# A nanobody against a putative pre-16S rRNA nuclease

The starting design is a nanobody modelled against a largely helical face of its target, a putative pre-16S rRNA nuclease from Actinomycetota.

Target sequence: MRVLGLDIGSVRVGVAISDPSGSVAVPRTVLDAKRLFDDPSELKAIVEDEGVGLLVVGLPVTMAGEEGPQADRARSAGDALGAALGVPVEYFDERLTSAEASAAMRSGGVKTRDQRGRIDAAAAALMLQAYLDSRKARRSDGK

Starting nanobody: EVQLVESGGGLVQAGGSLRLSCVASGIIIGDRAMAWYRQPPGNERDWVATISKEFILYADSVKGRFTVSRDNAKNTLYLQMNSLEPEDTATYYCWDAKTRIWGQGTLVTVSS

Folding the sequences together gives this model.
């Protein structure tokens, strides 16, 4: 089954999707946050058309691992979308992935609206890939 | 021991209004993510509305006519349904995201 990754920002939501085996994440699109929460039908269509069975939402915790207001908002948003989409939701700690992804993307600069969208979708893909890799490592550890 | 009990369904004429209630026991609903779903006769269960701490979402078919809310003093989730249409005829279910528990449902019939 495919896994959908969301990087929920205040303005934009980065969307990534896995291959059918749930091994490799790729950027899918970027959505306007206000539009998405006003009408989730575009995201629902992606979930139905691609056969998505799991939603992974990035969780912006502090460096100490504490959940502040932004993590609370991400959980509230992810829970609401999961209920609307009819799929289970998991949350993934963005600390290491988010910092590395941000640094890599900022080295190229922000030029246009299209480039900002690609950056947001790519960030979601890096988060989703880290989730898939961590899941695969736990299953293959065999201990 | 968690229970969700819906009430307020009934027969109403098109254009009318109803308010559904979902009383929770065994949990405190607080700011939890909760939803209303409905199952039209002979059809699959469809999402209607969701409320969470910071977000309220509606299906396009009910937007502007239905309002989800809650009263924490009464540990109750509400669905206010206005401008009802025959297509709104369904059994309405309350759902809690954390426990994934459904209520028993309450039947709404909208006559033309």
């Amino acid at each position: 089954m495919r896994v959908l990754g969301l990087d929920i920002g205040s303005v934009r939501v980065g969307v990534a999707i896995s291959d059918p085996s749930g091994s490799v994440a790729v950027p899918r699109t970027v959505l306007d946050a206000k539009r998405l929460f006003d009408d989730p039908s575009e995201l629902k269509a992606i979930v139905e058309d691609e056969g998505v069975g799991l939603l992974v939402v990035g969780l912006p915790v502090t460096m100490a691992g504490e959940e502040g207001p932004q993590a609370d908002r991400a959980r509230s948003a992810g829970d609401a979308l999961g209920a609307a989409l009819g799929v289970p939701v998991e949350y993934f700690d963005e600390r290491l992935t988010s910092a590395e992804a941000s640094a890599a993307m900022r080295s190229g600069g922000v030029k246009t609206r299209d480039q900002r969208g690609r950056i947001d979708a790519a960030a979601a893909a890096l988060m989703l890939q880290a989730y898939l890799d961590s899941r695969k490592a736990r299953r293959s550890d065999g201990k | 021991e968690v229970q969700l009990v819906e009430s307020g369904g009934g027969l109403v004429q098109a254009g009318g209004s109803l308010r559904l209630s979902c009383v929770a026991s065994g949990i405190i609903i607080g700011d939890r993510a909760m939803a209303w779903y409905r199952q039209p006769p002979g059809n699959e269960r469809d999402w209607v509305a969701t409320i969470s701490k910071e977000f309220i979402l509606y299906a396009d078919s009910v937007k502007g006519r239905f309002t989800v809310s809650r009263d924490n003093a009464k540990n109750t989730l509400y669905l206010q349904m206005n401008s009802l249409e025959p297509e709104d005829t369904a059994t309405y279910y309350c759902w809690d995201a954390k426990t994934r528990i459904w209520g028993q449902g309450t039947l709404v019939t909208v006559s033309s």

Residues are numbered sequentially along each chain, not by an antibody scheme. The nanobody's CDR2 loop lies along the target helix that includes D72 through L85. Its framework residues Y37 and W47 meet the target's A83 and A84, and W95 in CDR3 also rests on A83.

Nothing here is measured: the structures are computed, and each change in binding reflects how a model judges that variant's interface. Every round is compared with the baseline, the best design up to that point.

## CDR2 beside the target's D72 and S76

Round 1. What happens when the nanobody takes S52Y and F55W together?

Prediction: The pair is predicted to impair binding severely, so the baseline stays. The binder's S52 hydrogen bonds to the side chain and backbone of the target's S76, while F55 nestles among the target's F37, R73, S76 and A77. Both replacements are bulkier and may crowd the helix, but the variant cannot be placed reliably, and neither mutation can be blamed alone.

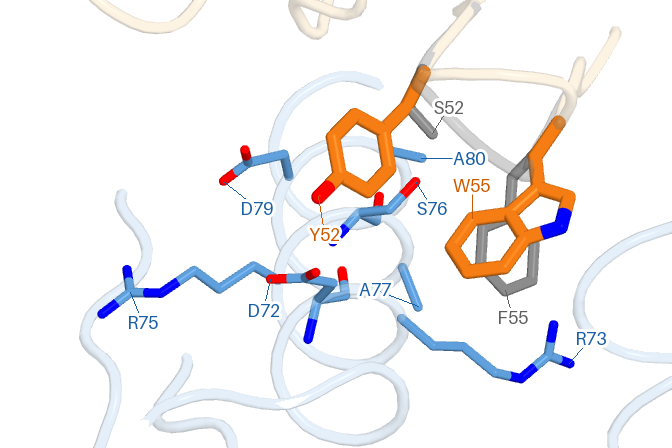
S52Y and F55W are overlaid on the baseline pose near the target's R73, S76 and A77, with old side chains gray, new ones orange and target residues blue. Dashes in these pictures mark polar contacts in a single prediction; only those that persist from model to model count as bonds in the text.

Round 2. How does K53N affect the interface?

Prediction: It is predicted to impair binding and is dropped. The binder's K53 forms a salt bridge with the target's D72, and its backbone hydrogen bonds to S76. The variant's position is uncertain, but neutral asparagine cannot supply that charge pairing, which is the likely cost.

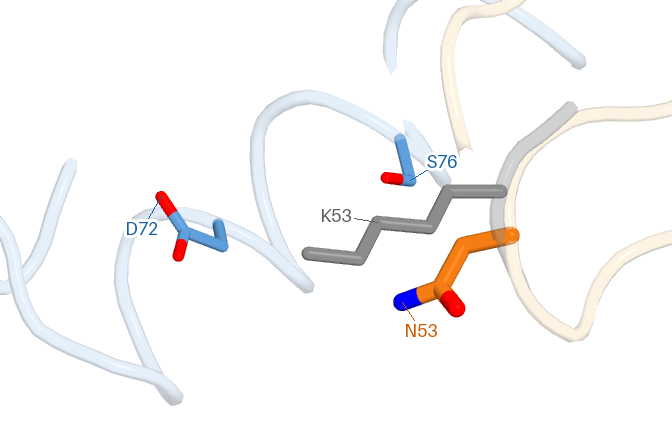
K53N is shown with the target's D72 and S76.

Round 3. What does S52N do?

Prediction: Predicted binding is strongly impaired, and serine stays. Asparagine can also form hydrogen bonds, but its amide may not fit where serine's small hydroxyl meets the target's S76. No dependable pose emerges to confirm this.

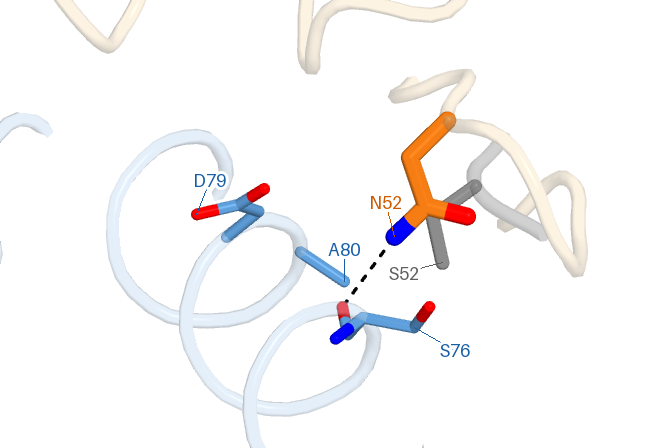
S52N appears beside the target's S76, D79 and A80.

Round 4. How does the design respond to S52Q?

Prediction: This too is predicted to impair binding greatly and is set aside. Glutamine carries the same amide on a longer arm, and the model again finds no convincing placement. Polarity alone seems insufficient so close to the target's helix.

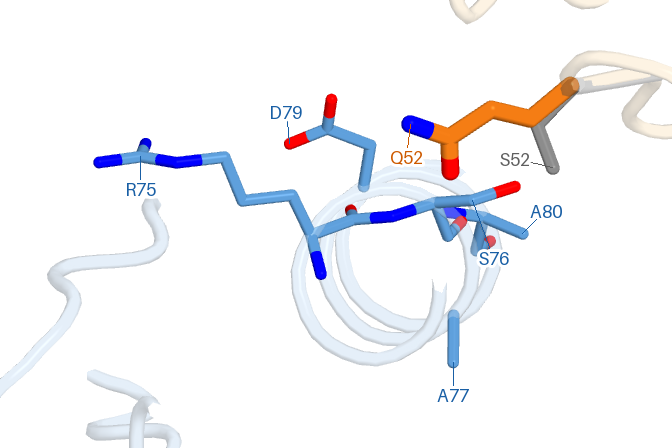
S52Q is overlaid on the baseline pose near the target's S76, D79 and A80.

Round 5. What follows from K53T?

Prediction: Binding is expected to be heavily impaired, so lysine remains. Threonine has neither the reach nor the charge for a salt bridge to the target's D72. Its branching near the backbone might also strain the loop, though the complex is too uncertain to tell.

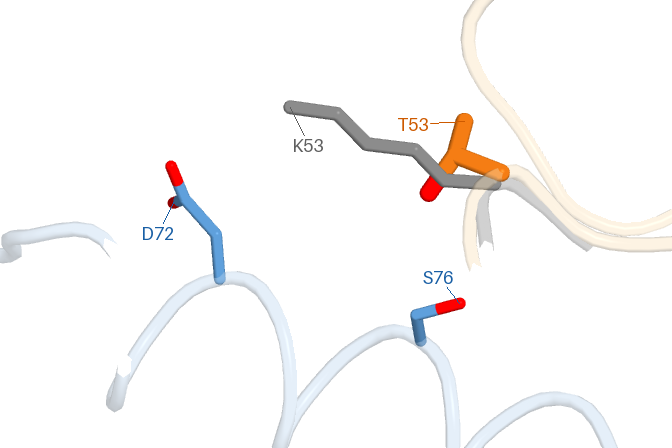
K53T is superimposed on the baseline pose by the target's D72 and S76.

Round 6. What comes of combining E54Y with T99N?

Prediction: Together they are predicted to improve binding, and both enter the baseline. The binder's E54 forms a salt bridge with the target's R73. Tyrosine gives that up but hydrogen bonds to the target's D72, lies against D72, R73 and S76, and keeps the backbone bond to S76. The binder's K53 also gains packing against D72. Position 99 in CDR3 has no steady target contact before or after, so E54Y is the likelier cause, although this round does not separate them.

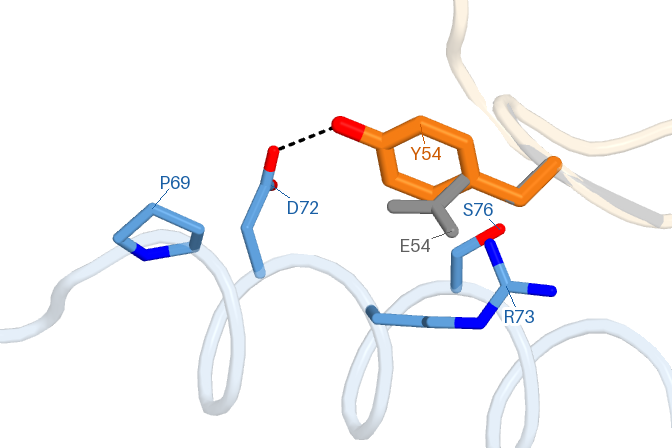
E54Y is shown with the target's P69, D72, R73 and S76.

Round 7. With Y54 in place, what does S52Y do alone?

Prediction: It is predicted to impair binding sharply and is not kept. A large ring replaces the serine that bonds to the target's S76, and the nanobody no longer settles into a clear position. Since the binder's F55 is untouched, tyrosine at 52 is enough to cause a large loss.

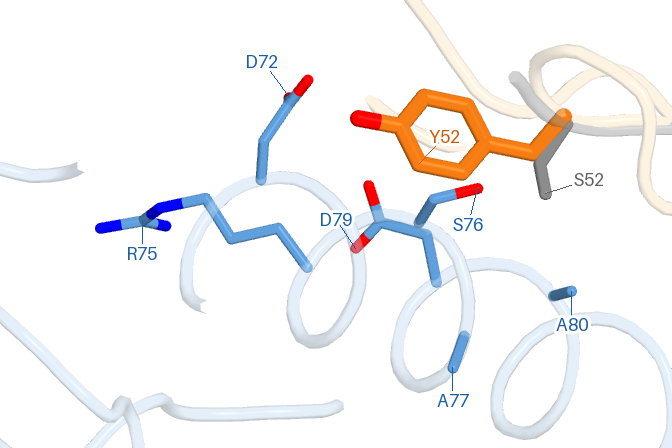
S52Y is overlaid on the baseline pose near the target's R75, S76 and D79.

## The flanks and tip of CDR2

Round 8. What is the effect of T50M?

Prediction: Modelled binding is badly impaired, leaving the baseline as it is. The binder's T50 sits against the target's A80. Alanine lets a partner approach closely, so a long methionine probably lacks room, though there is no trustworthy pose to show it.

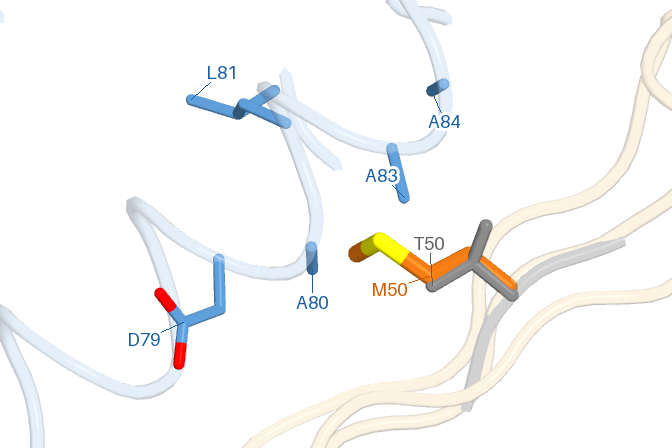
T50M is superimposed on the baseline pose by the target's A80, A83 and A84.

Round 9. How does I56Y fare?

Prediction: The mutation is predicted to improve binding and is carried forward. Isoleucine and tyrosine both only graze the target's F37. Next door, the binder's L57 gains contact with the target's A80 and loses it with F37. These small shifts do not clearly explain the gain.

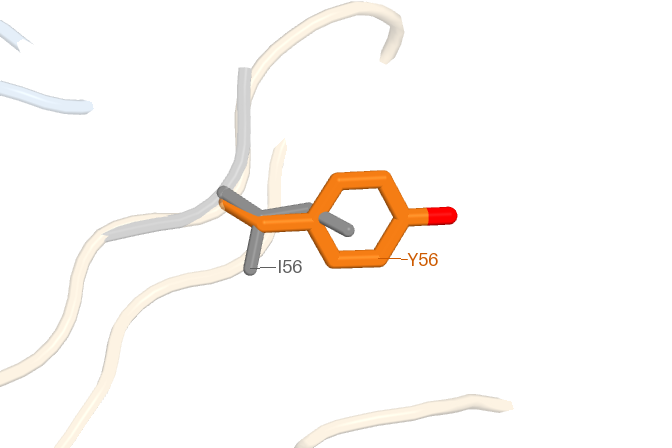
I56Y is shown with no target residue near enough to draw.

Round 10. What if Y54E restores the original glutamate?

Prediction: The reversal is predicted to impair binding severely, so tyrosine stays. It removes the ring that covers the target's D72, R73 and S76, and the docking becomes uncertain. A negative charge near D72 may also be unfavorable. The binder's N99 is still present, which supports position 54 as the source of the gain in round 6.

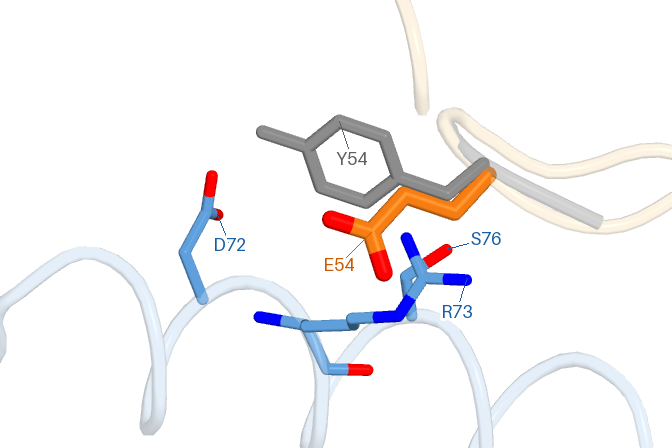
Y54E is overlaid on the baseline pose beside the target's D72, R73 and S76.

## The end of the helix and the loop beyond

Round 11. What does A97N change in CDR3?

Prediction: Binding is predicted to improve, and N97 joins the baseline. Alanine simply touches the target's A83. Asparagine keeps that contact and hydrogen bonds to the backbone of the target's G82 and V87. Helix ends often leave backbone groups free, which may be why an amide suits this spot. The binder's A35 also meets A83, and its Y37 adds bonds to the backbone of the target's A84 and G86.

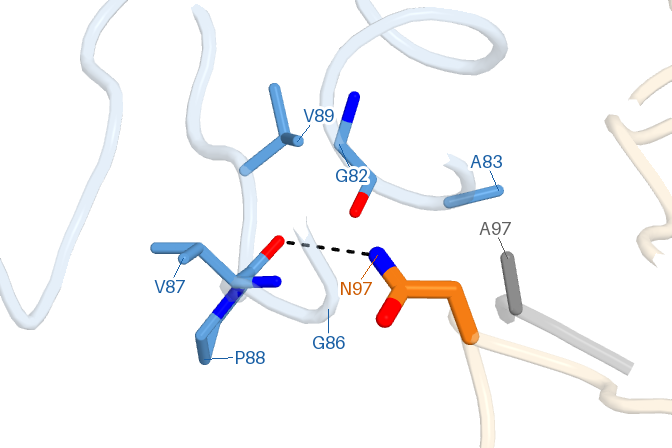
A97N appears with the target's G82, A83, G86 and V87.

Round 12. Where does T50S leave the design?

Prediction: Predicted binding is essentially unchanged, and the baseline keeps threonine. Serine trades packing against the target's A80 for hydrogen bonds to the backbone of A80 and A84. The binder's S52, L57 and R100 gain contacts with the target's A80, L81 and V87, respectively. The gains and the loss appear to balance.

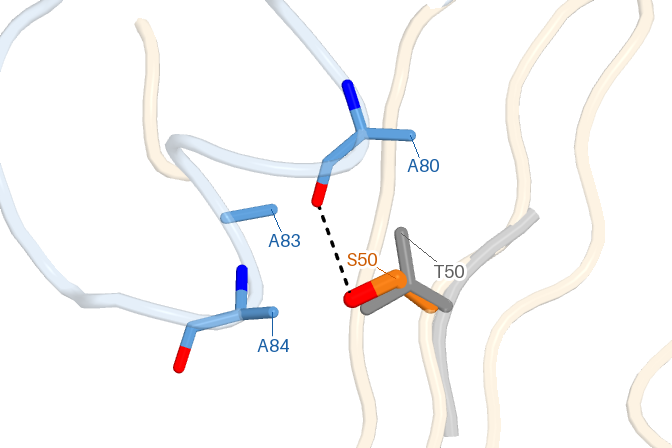
T50S is shown beside the target's A80, A83 and A84.

## CDR2 and CDR3 along the helix

Round 13. What happens when S52Y is paired with F55P?

Prediction: The combination is predicted to impair binding greatly and is discarded. Y52 touches the target's S76 and D79 but lacks serine's hydrogen bonds. P55 still meets the target's F37 and A77 but no longer reaches R73 or S76. The binder's K53 loses its salt bridge to D72 and its backbone bond to S76, and Y54 loses its bond to D72. The loop's polar network seems disrupted, with proline's share unresolved.

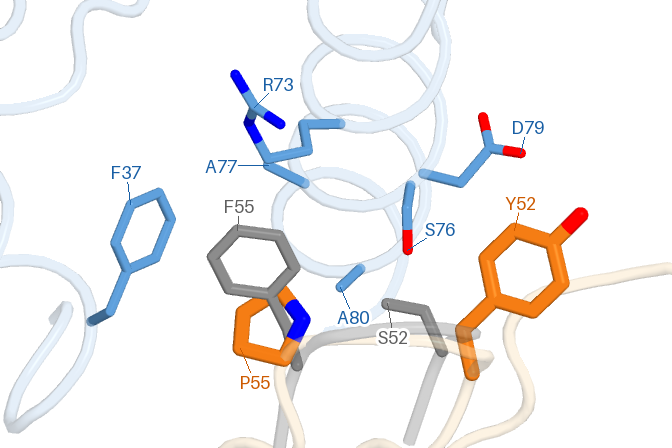
S52Y and F55P are shown with the target's F37, S76, A77 and D79.

Round 14. How do K53G and N97A act together?

Prediction: They are expected to impair binding strongly, and neither is kept. Glycine removes the charge that pairs with the target's D72, while alanine removes the amide that bonds to its G82 and V87. Losing anchors at both ends of the helix could explain why no reliable pose remains, but their separate costs here are unknown.

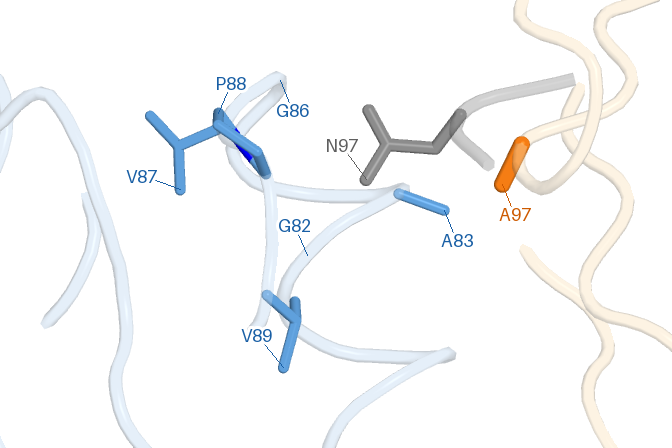
N97A appears near the target's G82, A83 and V87.

Round 15. What results from Y54K?

Prediction: Computed binding holds about level, and tyrosine stays in the baseline. Lysine keeps the backbone bond and packing with the target's S76 but loses the contacts with D72 and R73. The binder's K53 also loses its salt bridge, while its S52 and L57 gain contacts with the target's A80 and L81. Avoiding a negative charge at 54 may therefore matter more than having a ring, and the K53 salt bridge is not always essential.

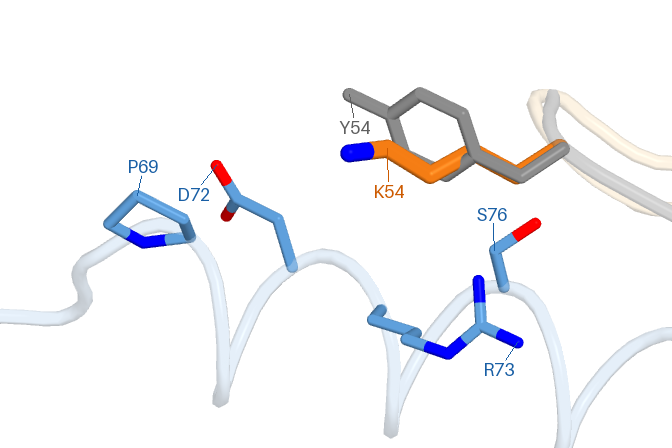
Y54K is shown with the target's P69, D72, R73 and S76.

## The whole interface

The best design comes from round 11 and carries E54Y, I56Y, A97N and T99N. These mutations are together predicted to improve binding greatly over the start, and the interface is modelled with confidence.

Final nanobody: EVQLVESGGGLVQAGGSLRLSCVASGIIIGDRAMAWYRQPPGNERDWVATISKYFYLYADSVKGRFTVSRDNAKNTLYLQMNSLEPEDTATYYCWDNKNRIWGQGTLVTVSS

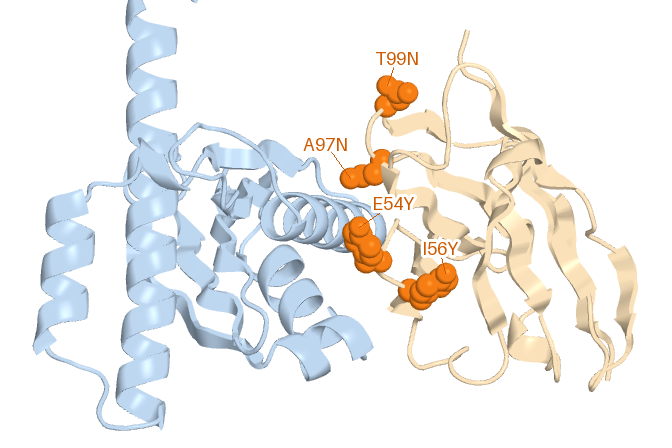
The final complex shows the target in pale blue, the binder in pale orange and the side chains that differ from the start as orange spheres.

What does this target want from a binder?

The predictions favor a close fit along the target's helix, with polar anchors at both ends. In the middle, the binder does best with small residues: serine at 52 to bond with the target's S76, and threonine or serine at 50 beside its A80. Near the target's D72, they favor lysine at binder position 53 and tyrosine or lysine at 54. The binder's F55 covers the target's F37 and A77, though it is never varied alone, and tyrosine is preferred to isoleucine at 56 for unclear reasons. At the far end of the helix, the binder's N97 and Y37 supply hydrogen bonds to the target's backbone.

The binder substitutions that the predictions disfavor are asparagine, glutamine or tyrosine at 52, methionine at 50, short neutral residues at 53 and glutamate at 54.